Student: The target is a phosphotyrosine protein phosphatase I domain-containing protein from Acalyptratae.

Target sequence: MKILFVCLGNTCRSPMAESVMEHLIQKHQLHDWHTDSAGLRDWNVGREPQGRAQHLLQQHGLKSRHLSRLITSQDFYDFDYILGMDSENLKELQQMANSLRPQPHCKILLLGSFLERKEDEIIPDPYFSQGMGGFHSAYLQINESCEAFVKKHRDDNNGS

Starting nanobody, numbered sequentially: QVQLQESGGGLVQPGGSLRLSCAASGTLFRISSLGWYRQAPGKERELVASIAASGITYYAESVEGRFTISRDNVKNTLYLQMNSLKPEDTAMYYCRDGFTNSWGQGTQVTVSS

Folding the sequences together gives this model.
């Protein structure tokens, strides 16, 4: 399973999601699973995750050394899932996939769509929020969504 | 790969203007995030301006208000209008297509008194 998390700048939401998923991959010994993250804008290319995101990951015993990068056309062929954070991410990702030939096989979804609660499927951009509240809320949504993703794909393997 | 060809560089006096063009080949231009980067001698290459497929723009603080990025999806051409040029703007300017991860060869801009 190869999973790419995508947000706008690749310094807040998507690196947090990558770090959470990497932890779950290790915790559940999912040896064939791989994860990465990318952005839709080049504002922060080459930068580490934003300080508030790093601080929050550290509070949960996690960290990220990811360097921000743009999503490329090759990513649509390298990953099984490309997971956006909000509706604007999803719209742009789908437009990119629709322009590619041959048509990529990857599934393009919201990360939050794996939750049972539809009202929580959007993970808002915390970058312009004051303090830590927006980042904390985004982390909780990301963590719960990543756990649901892992559970679904492990349960599908166990069911028939 | 996309081929990118820059033009419009040259020598200009401080306060002057230049318009850079970047002609792109390929069918992915309309969906690409496009950017202008520059590299002065002994410096790292830096992002100057970018424009998403949606038309949303970004400018480095050092050029905001002086430079304007635009794209023409019919002609597959990226532009950089550079006004109020300063000696600090002297650099090799590169066009980039971020979706295909392609770079042009660069065009020299020199601002000298």
């Amino acid at each position: 399973m190869k999973i790419l998390f995508v947000c706008l700048g690749n310094t807040c939401r998507s690196p947090m999601a990558e770090s959470v998923m990497e932890h779950l991959i290790q915790k559940h010994q999912l040896h064939d699973w791989h994860t990465d993250s990318a952005g839709l804008r080049d504002w922060n290319v080459g930068r580490e995750p934003q300080g508030r995101a790093q601080h929050l990951l550290q509070q949960h015993g996690l960290k990220s050394r990811h360097l921000s990068r743009l999503i490329t056309s090759q990513d649509f062929y390298d990953f099984d899932y490309i997971l956006g954070m909000d509706s604007e991410n999803l719209k742009e990702l789908q437009q990119m996939a629709n322009s590619l030939r041959p048509q990529p096989h990857c599934k393009i979804l919201l990360l939050g769509s794996f939750l049972e609660r539809k009202e929580d499927e959007i993970i808002p951009d915390p970058y312009f929020s004051q303090g830590m509240g927006g980042f904390h809320s985004a982390y909780l949504q990301i963590n719960e969504s990543c756990e649901a993703f892992v559970k679904k794909h492990r349960d599908d393997n166990n069911g028939s | 790969q996309v081929q990118l060809q820059e033009s419009g560089g040259g020598l200009v006096q401080p306060g002057g203007s230049l318009r850079l063009s970047c002609a792109a080949s390929g069918t992915l231009f309309r969906i690409s995030s496009l950017g202008w980067y520059r590299q002065a001698p002994g410096k790292e290459r830096e992002l100057v301006a970018s424009i998403a497929a949606s038309g949303i723009t970004y400018y480095a603080e050092s050029v905001e208000g002086r430079f304007t990025i635009s794209r023409d999806n019919v002609k597959n051409t990226l532009y950089l209008q550079m006004n109020s040029l300063k000696p600090e703007d002297t650099a090799m300017y590169y066009c980039r297509d971020g979706f295909t991860n392609s770079w042009g060869q660069g065009t020299q801009v020199t601002v000298s008194s």

Tutor: All the structures and binding effects we discuss are computed, and none is measured.

Student: Does the first step, tyrosine in place of the binder's Ser54 and phenylalanine in place of its Tyr58, both in CDR2, weaken predicted binding?

Tutor: Yes, it is predicted to be weaker, so the starting design remains the parent, our best so far. There, Ser54 has no lasting contact and Tyr58 rests against the target's Trp43. The variant has no reliable placement, and either edit could be responsible.

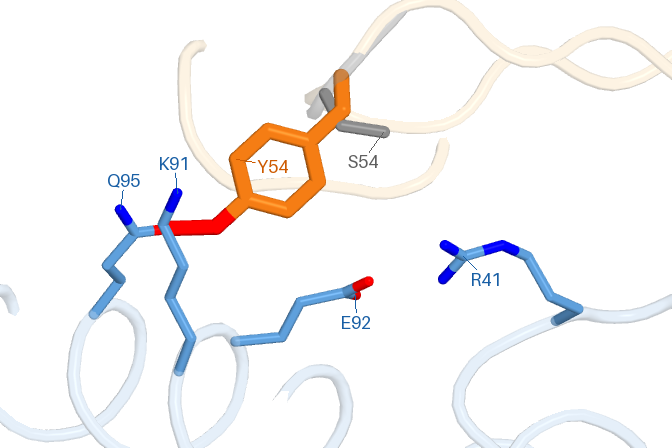
Tyrosine in place of Ser54 near the target's Arg41, Lys91, Glu92 and Gln95, with old side chains gray, new ones orange and target residues blue in all close-ups. Dashes in these pictures mark polar contacts in a single prediction; the text goes by what most predictions agree on, which may be fewer bonds.

Student: Does serine in place of Arg96, in CDR3, favour or disfavour binding?

Tutor: It does neither in the predictions, and the parent stays. Arg96 only grazes the target's Leu70, and serine makes no consistent contact, so the long, charged side chain seems to contribute little.

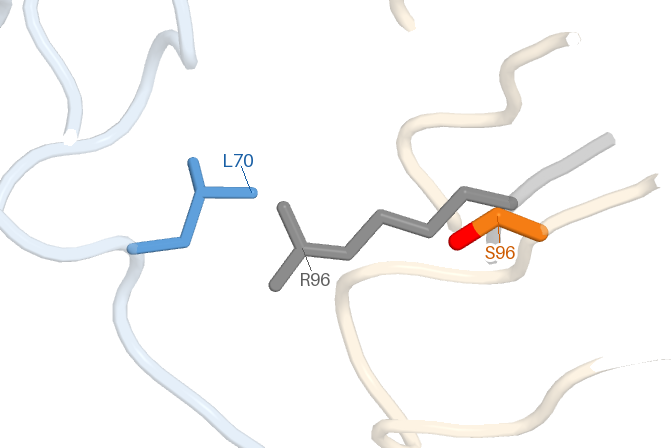
Serine in place of Arg96, with the target's Leu70.

Student: Do glycine in place of Arg96 and threonine in place of Phe99, both in CDR3, make a better binder?

Tutor: No, a worse one by prediction, so both are dropped. The parent's Phe99 nestles among the target's Thr72, Ser73, Phe76, Met96 and Leu100, and forms a backbone hydrogen bond with Ser73. The variant cannot be placed with confidence. Losing that ring is a plausible cause, though glycine may also loosen the loop.

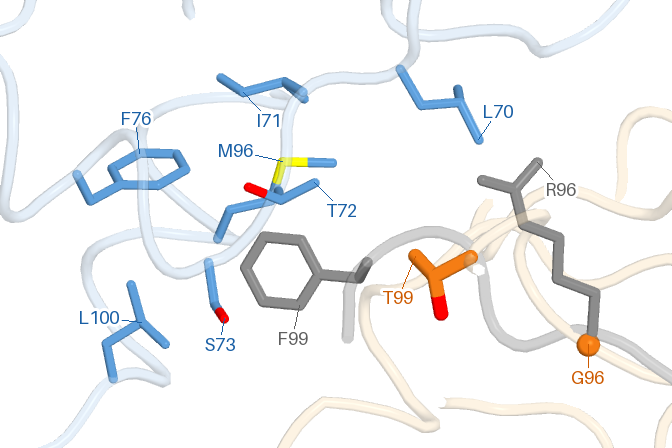
Threonine in place of Phe99 and glycine in place of Arg96, laid onto the parent's pose by the target's Leu70 to Ser73, Phe76, Met96 and Leu100.

Student: Would glutamate in place of Ser33 in CDR1, with glycine in place of Ala52 in CDR2, weaken it?

Tutor: Not weaker, just about equivalent as modelled, and we keep the parent. Ser33 brushes the target's Asp42, and glutamate puts a second negative charge near it. Neither residue at 52 makes sustained contact. Like charges usually repel, so the contacts don't explain the even result.

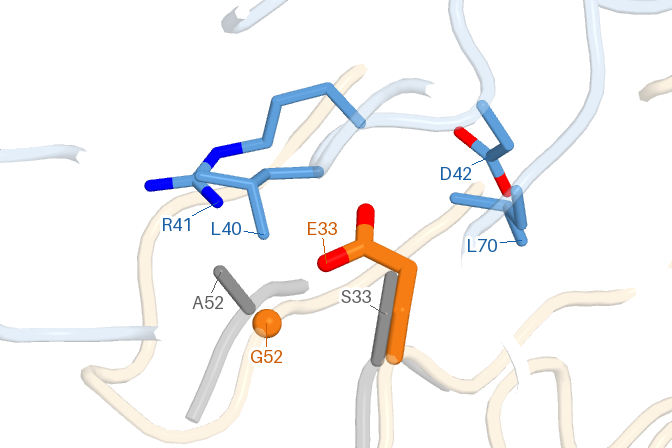
Glutamate in place of Ser33 and glycine in place of Ala52, with the target's Leu40, Arg41, Asp42 and Leu70.

Student: How does valine in place of Ser54 affect binding?

Tutor: It favours predicted binding, and this becomes the parent. Serine made no lasting contact, while valine just reaches the target's Arg41. A compact nonpolar group may suit the hydrocarbon stretch of arginine, though so light a touch is only a partial explanation.

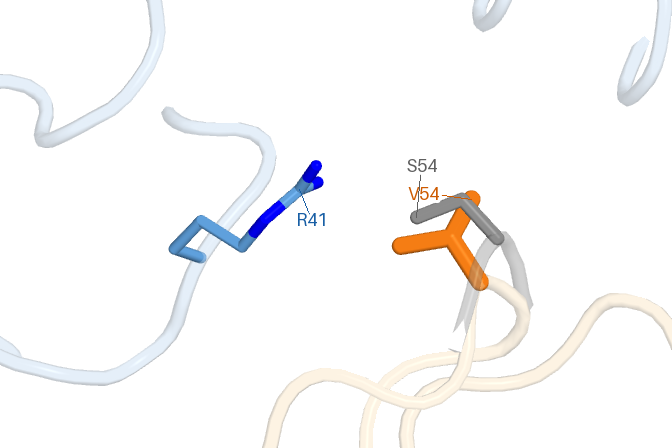
Valine in place of Ser54, with the target's Arg41.

Student: Does glycine in place of Ser33 improve on that?

Tutor: No, it is predicted to be worse, and serine stays. In this parent Ser33 skims the target's Asp42 and Leu70, and glycine loses both. Even a small side chain may help by filling space or steadying CDR1.

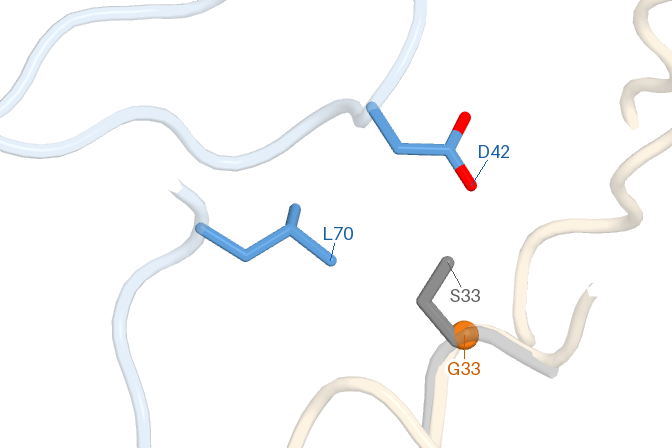
Glycine in place of Ser33, with the target's Asp42 and Leu70.

Student: Is the binder weaker with leucine in place of Ile31, in CDR1?

Tutor: Yes, weaker in the predictions, so the edit is discarded. Ile31 lies against Ser99 on a target helix, while the leucine variant finds no dependable pose. The two are equal in size, so shape may matter: isoleucine branches right beside the backbone, leucine one carbon farther out.

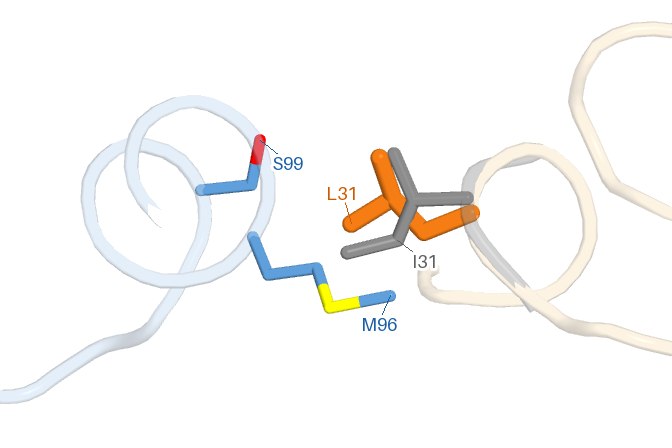
Leucine in place of Ile31, with the target's Met96 and Ser99.

Student: What about valine in place of Ser33 together with asparagine in place of Phe99?

Tutor: The pair disfavours predicted binding and is not kept. Valine sits against the target's Leu70, which serine only skimmed. Asparagine keeps the Ser73 backbone bond and the Met96 contact, and hydrogen-bonds to the target's Ile71 backbone. But it gives up Thr72, Phe76 and Leu100, and the binder's Leu28 leaves the target's Ser99. The lost nonpolar contact probably outweighs the gains, though the edits aren't separated.

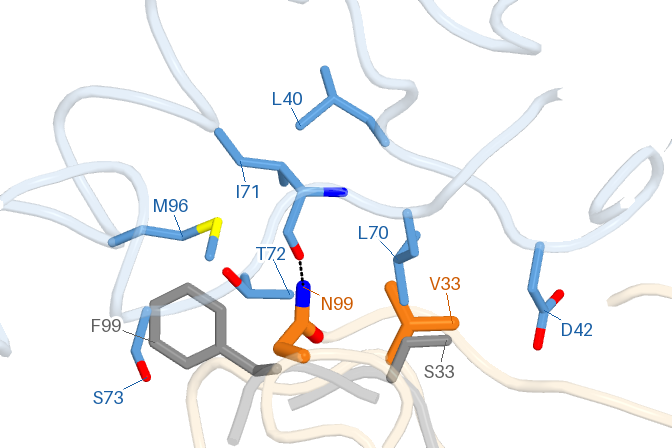
Asparagine in place of Phe99 and valine in place of Ser33, with target residues including Leu70, Ile71, Ser73 and Met96.

Student: Does glutamine in place of Leu28, in CDR1, make a better binder?

Tutor: No, the computed result is worse, and leucine stays. Leu28 fits against the target's Ser99 and Leu100, whereas glutamine hardly reaches either. A polar amide is probably a poor partner for the greasy Leu100.

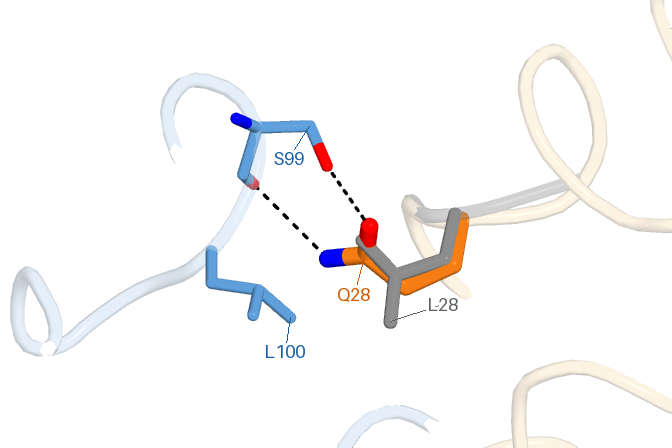
Glutamine in place of Leu28, with the target's Ser99 and Leu100.

Student: Might valine in place of Ile56, in CDR2, weaken binding?

Tutor: Not weaker; it is predicted to be stronger, in fact, and becomes the parent. Both residues only graze the target's Arg41 and Trp43. The gains lie elsewhere: the binder's Ile31 now meets the target's Met96, Ala52 meets Arg41, and Val54 meets Glu92. Trimming one carbon may let the loops settle closer.

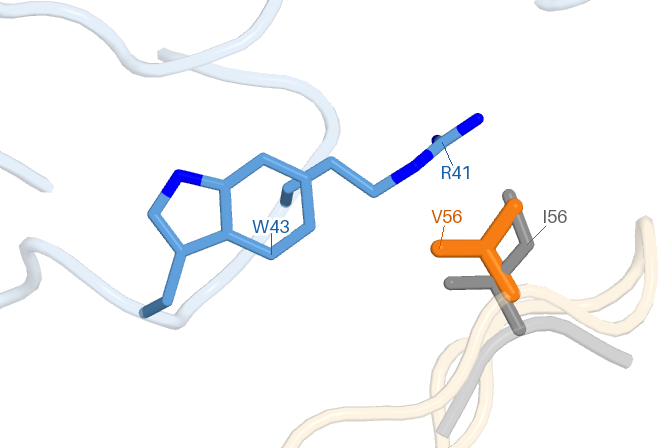
Valine in place of Ile56, with the target's Arg41 and Trp43.

Student: Does methionine in place of Ile31 help or hinder?

Tutor: It hinders predicted binding, so isoleucine stays. Ile31 contacts the target's Met96 and Ser99, and the longer, more flexible methionine trades them for Gln95. Like leucine, it lacks a branch beside the backbone, which this spot may prefer.

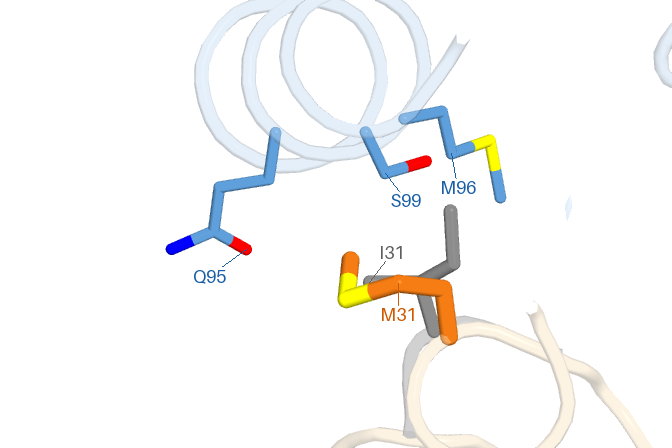
Methionine in place of Ile31, with the target's Gln95, Met96 and Ser99.

Student: Is it a better binder with histidine in place of Val54?

Tutor: No, a far worse one as modelled, and valine stays. Valine rests on the target's Glu92. Histidine leaves it to lie against Arg41 and hydrogen-bond with it, so an added bond is no guarantee of improvement. The ring may be too bulky here, which would also fit the earlier variant carrying tyrosine.

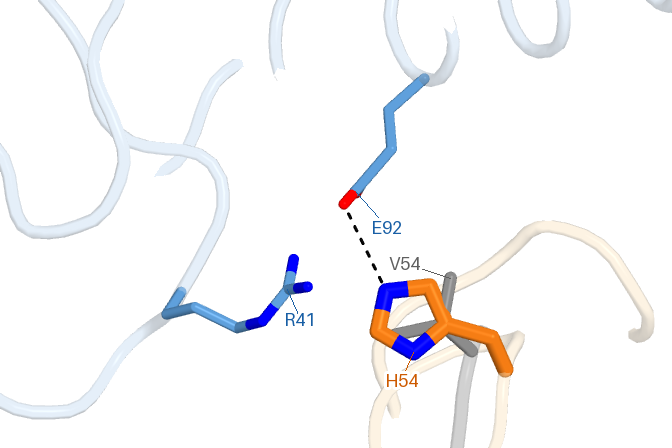
Histidine in place of Val54, with the target's Arg41 and Glu92.

Student: Would asparagine in place of Ser50, in CDR2, make it weaker?

Tutor: Yes, far weaker by prediction, so the parent stands. Ser50 hydrogen-bonds to the target's Asp42, and with asparagine no convincing complex emerges. Asparagine can donate hydrogen bonds too, so the short reach of the serine hydroxyl may be what fits.

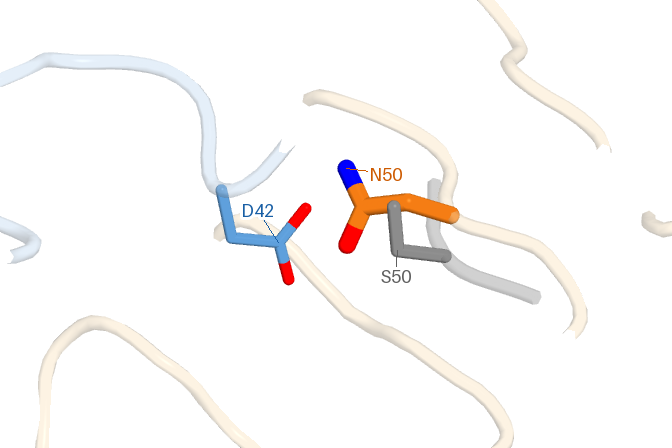
Asparagine in place of Ser50, with the target's Asp42.

Student: Does threonine in place of Phe99, on its own, favour binding?

Tutor: It disfavours predicted binding and is dropped. The backbone bond to the target's Ser73 survives, but the close fit against Thr72, Ser73, Phe76, Met96 and Leu100 goes, and the binder's Leu28 again leaves Ser99. This step isolates position 99, and suggests that the backbone bond cannot make up for a missing ring.

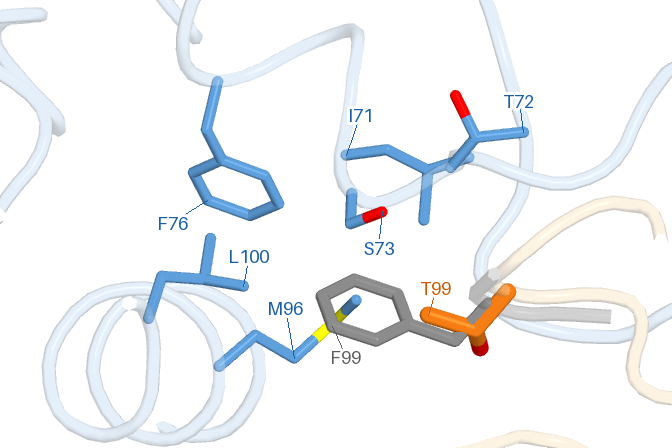
Threonine in place of Phe99, with the target's Ile71, Thr72, Ser73, Phe76, Met96 and Leu100.

Student: Do glutamate in place of Gly98 and leucine in place of Phe99 improve the binder?

Tutor: No, it is predicted to be far worse, and neither is kept. In the parent, Gly98 in CDR3 passes lightly over the target's Leu70, Ile71 and Thr72, next to the Phe99 patch. The variant has no trustworthy pose. Glutamate may crowd that stretch, leucine may underfill the patch, or both.

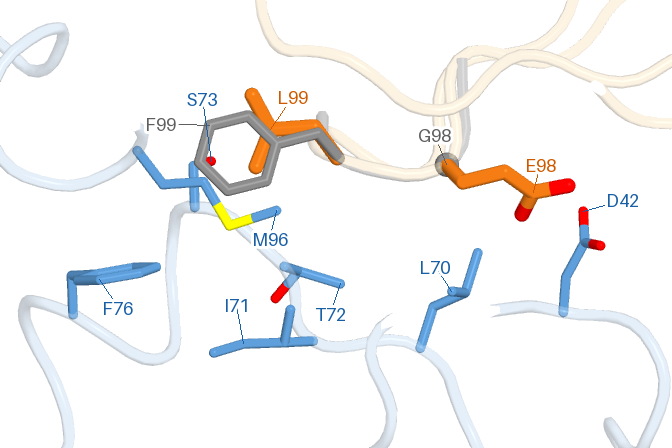
Glutamate in place of Gly98 and leucine in place of Phe99, laid onto the parent's pose, with target residues including Leu70 to Ser73, Phe76 and Met96.

Student: Do valine in place of Ile31 and isoleucine in place of Ser33 weaken binding?

Tutor: Not weaker; far stronger in the predictions, and this becomes the parent. Valine retains the branch beside the backbone and the contacts with the target's Met96 and Ser99. Where serine skimmed Asp42 and Leu70, isoleucine presses against Arg41 and Leu70. Filling that space with hydrocarbon is a plausible source of the gain, but the credit belongs to the pair.

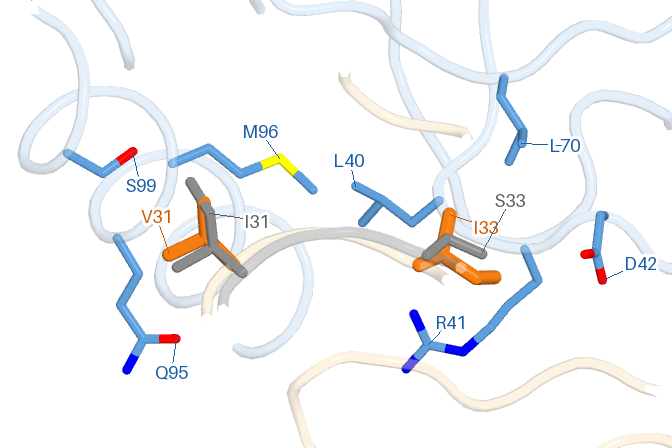
Valine in place of Ile31 and isoleucine in place of Ser33, with target residues including Arg41, Leu70, Met96 and Ser99.

Student: On this parent, how does glutamine in place of Leu28 fare?

Tutor: It again disfavours predicted binding, and leucine stays. Glutamine holds on to the target's Leu100 this time, but loses Ser99. The same outcome on two parents suggests that leucine's nonpolar shape suits this site better.

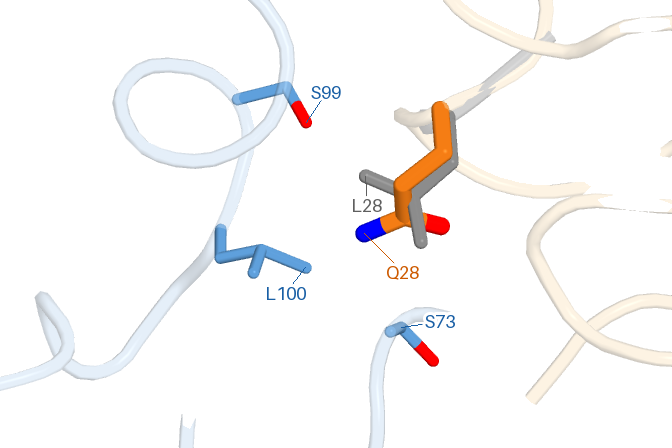
Glutamine in place of Leu28, with the target's Ser73, Ser99 and Leu100.

Student: Do serine in place of Ile33 and isoleucine in place of Val56 make a better binder?

Tutor: No, a far worse one as computed, so the parent stays. Position 33 gives up its close fit with the target's Arg41 and Leu70 and merely brushes Asp42 and Leu70. Position 56 still grazes Arg41 and Trp43, and the binder's framework residue Leu47 loses Asp42. This fits a useful role for Ile33, but undoing Val56 may account for some of the drop.

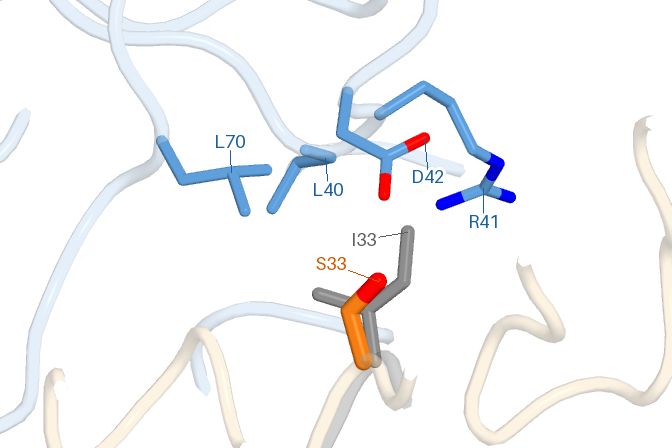
Serine in place of Ile33, with the target's Leu40, Arg41, Asp42 and Leu70.

Student: Which design comes out best overall?

Tutor: The one carrying Val31, Ile33, Val54 and Val56. It is predicted to bind far better than the starting design, with a confidently modelled interface.

Its sequence: QVQLQESGGGLVQPGGSLRLSCAASGTLFRVSILGWYRQAPGKERELVASIAAVGVTYYAESVEGRFTISRDNVKNTLYLQMNSLKPEDTAMYYCRDGFTNSWGQGTQVTVSS

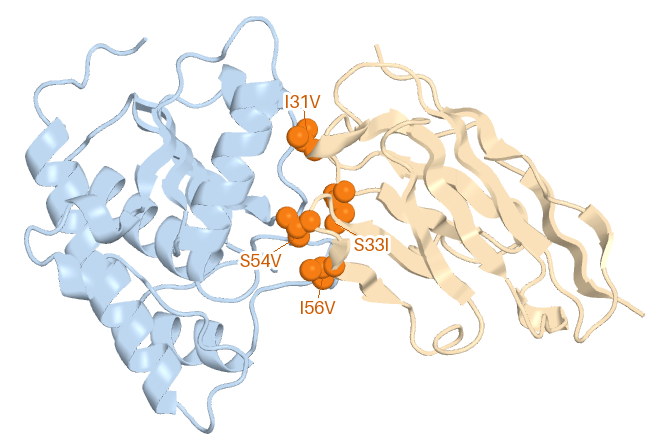
The final complex, with the target pale blue, the binder pale orange and the side chains that differ from the start as orange spheres.

Student: What does this target want from a binder?

Tutor: The predictions favor phenylalanine at binder position 99, covering the target's Thr72, Phe76, Met96 and Leu100, with its backbone bonded to Ser73. In CDR1 they favor leucine at 28 against the target's Ser99 and Leu100, valine or isoleucine at 31 against Met96 and Ser99, and isoleucine at 33 against Arg41 and Leu70, although Val31 and Ile33 arrive only as a pair.

In CDR2 they favor a small hydroxyl at 50 for the target's Asp42 and compact valines at 54 and 56, with Val54 meeting Glu92. The binder's Leu47, Ala52 and Tyr58 also contact the target's Asp42, Arg41 and Trp43 respectively, but none is edited alone.

The predictions argue against glutamine at 28, leucine or methionine at 31, glycine at 33, asparagine at 50, a ring at 54 and smaller replacements for Phe99, with glutamate at 98 also suspect. Overall, they favor closely fitting nonpolar side chains around the existing hydrogen bonds over added polar contacts.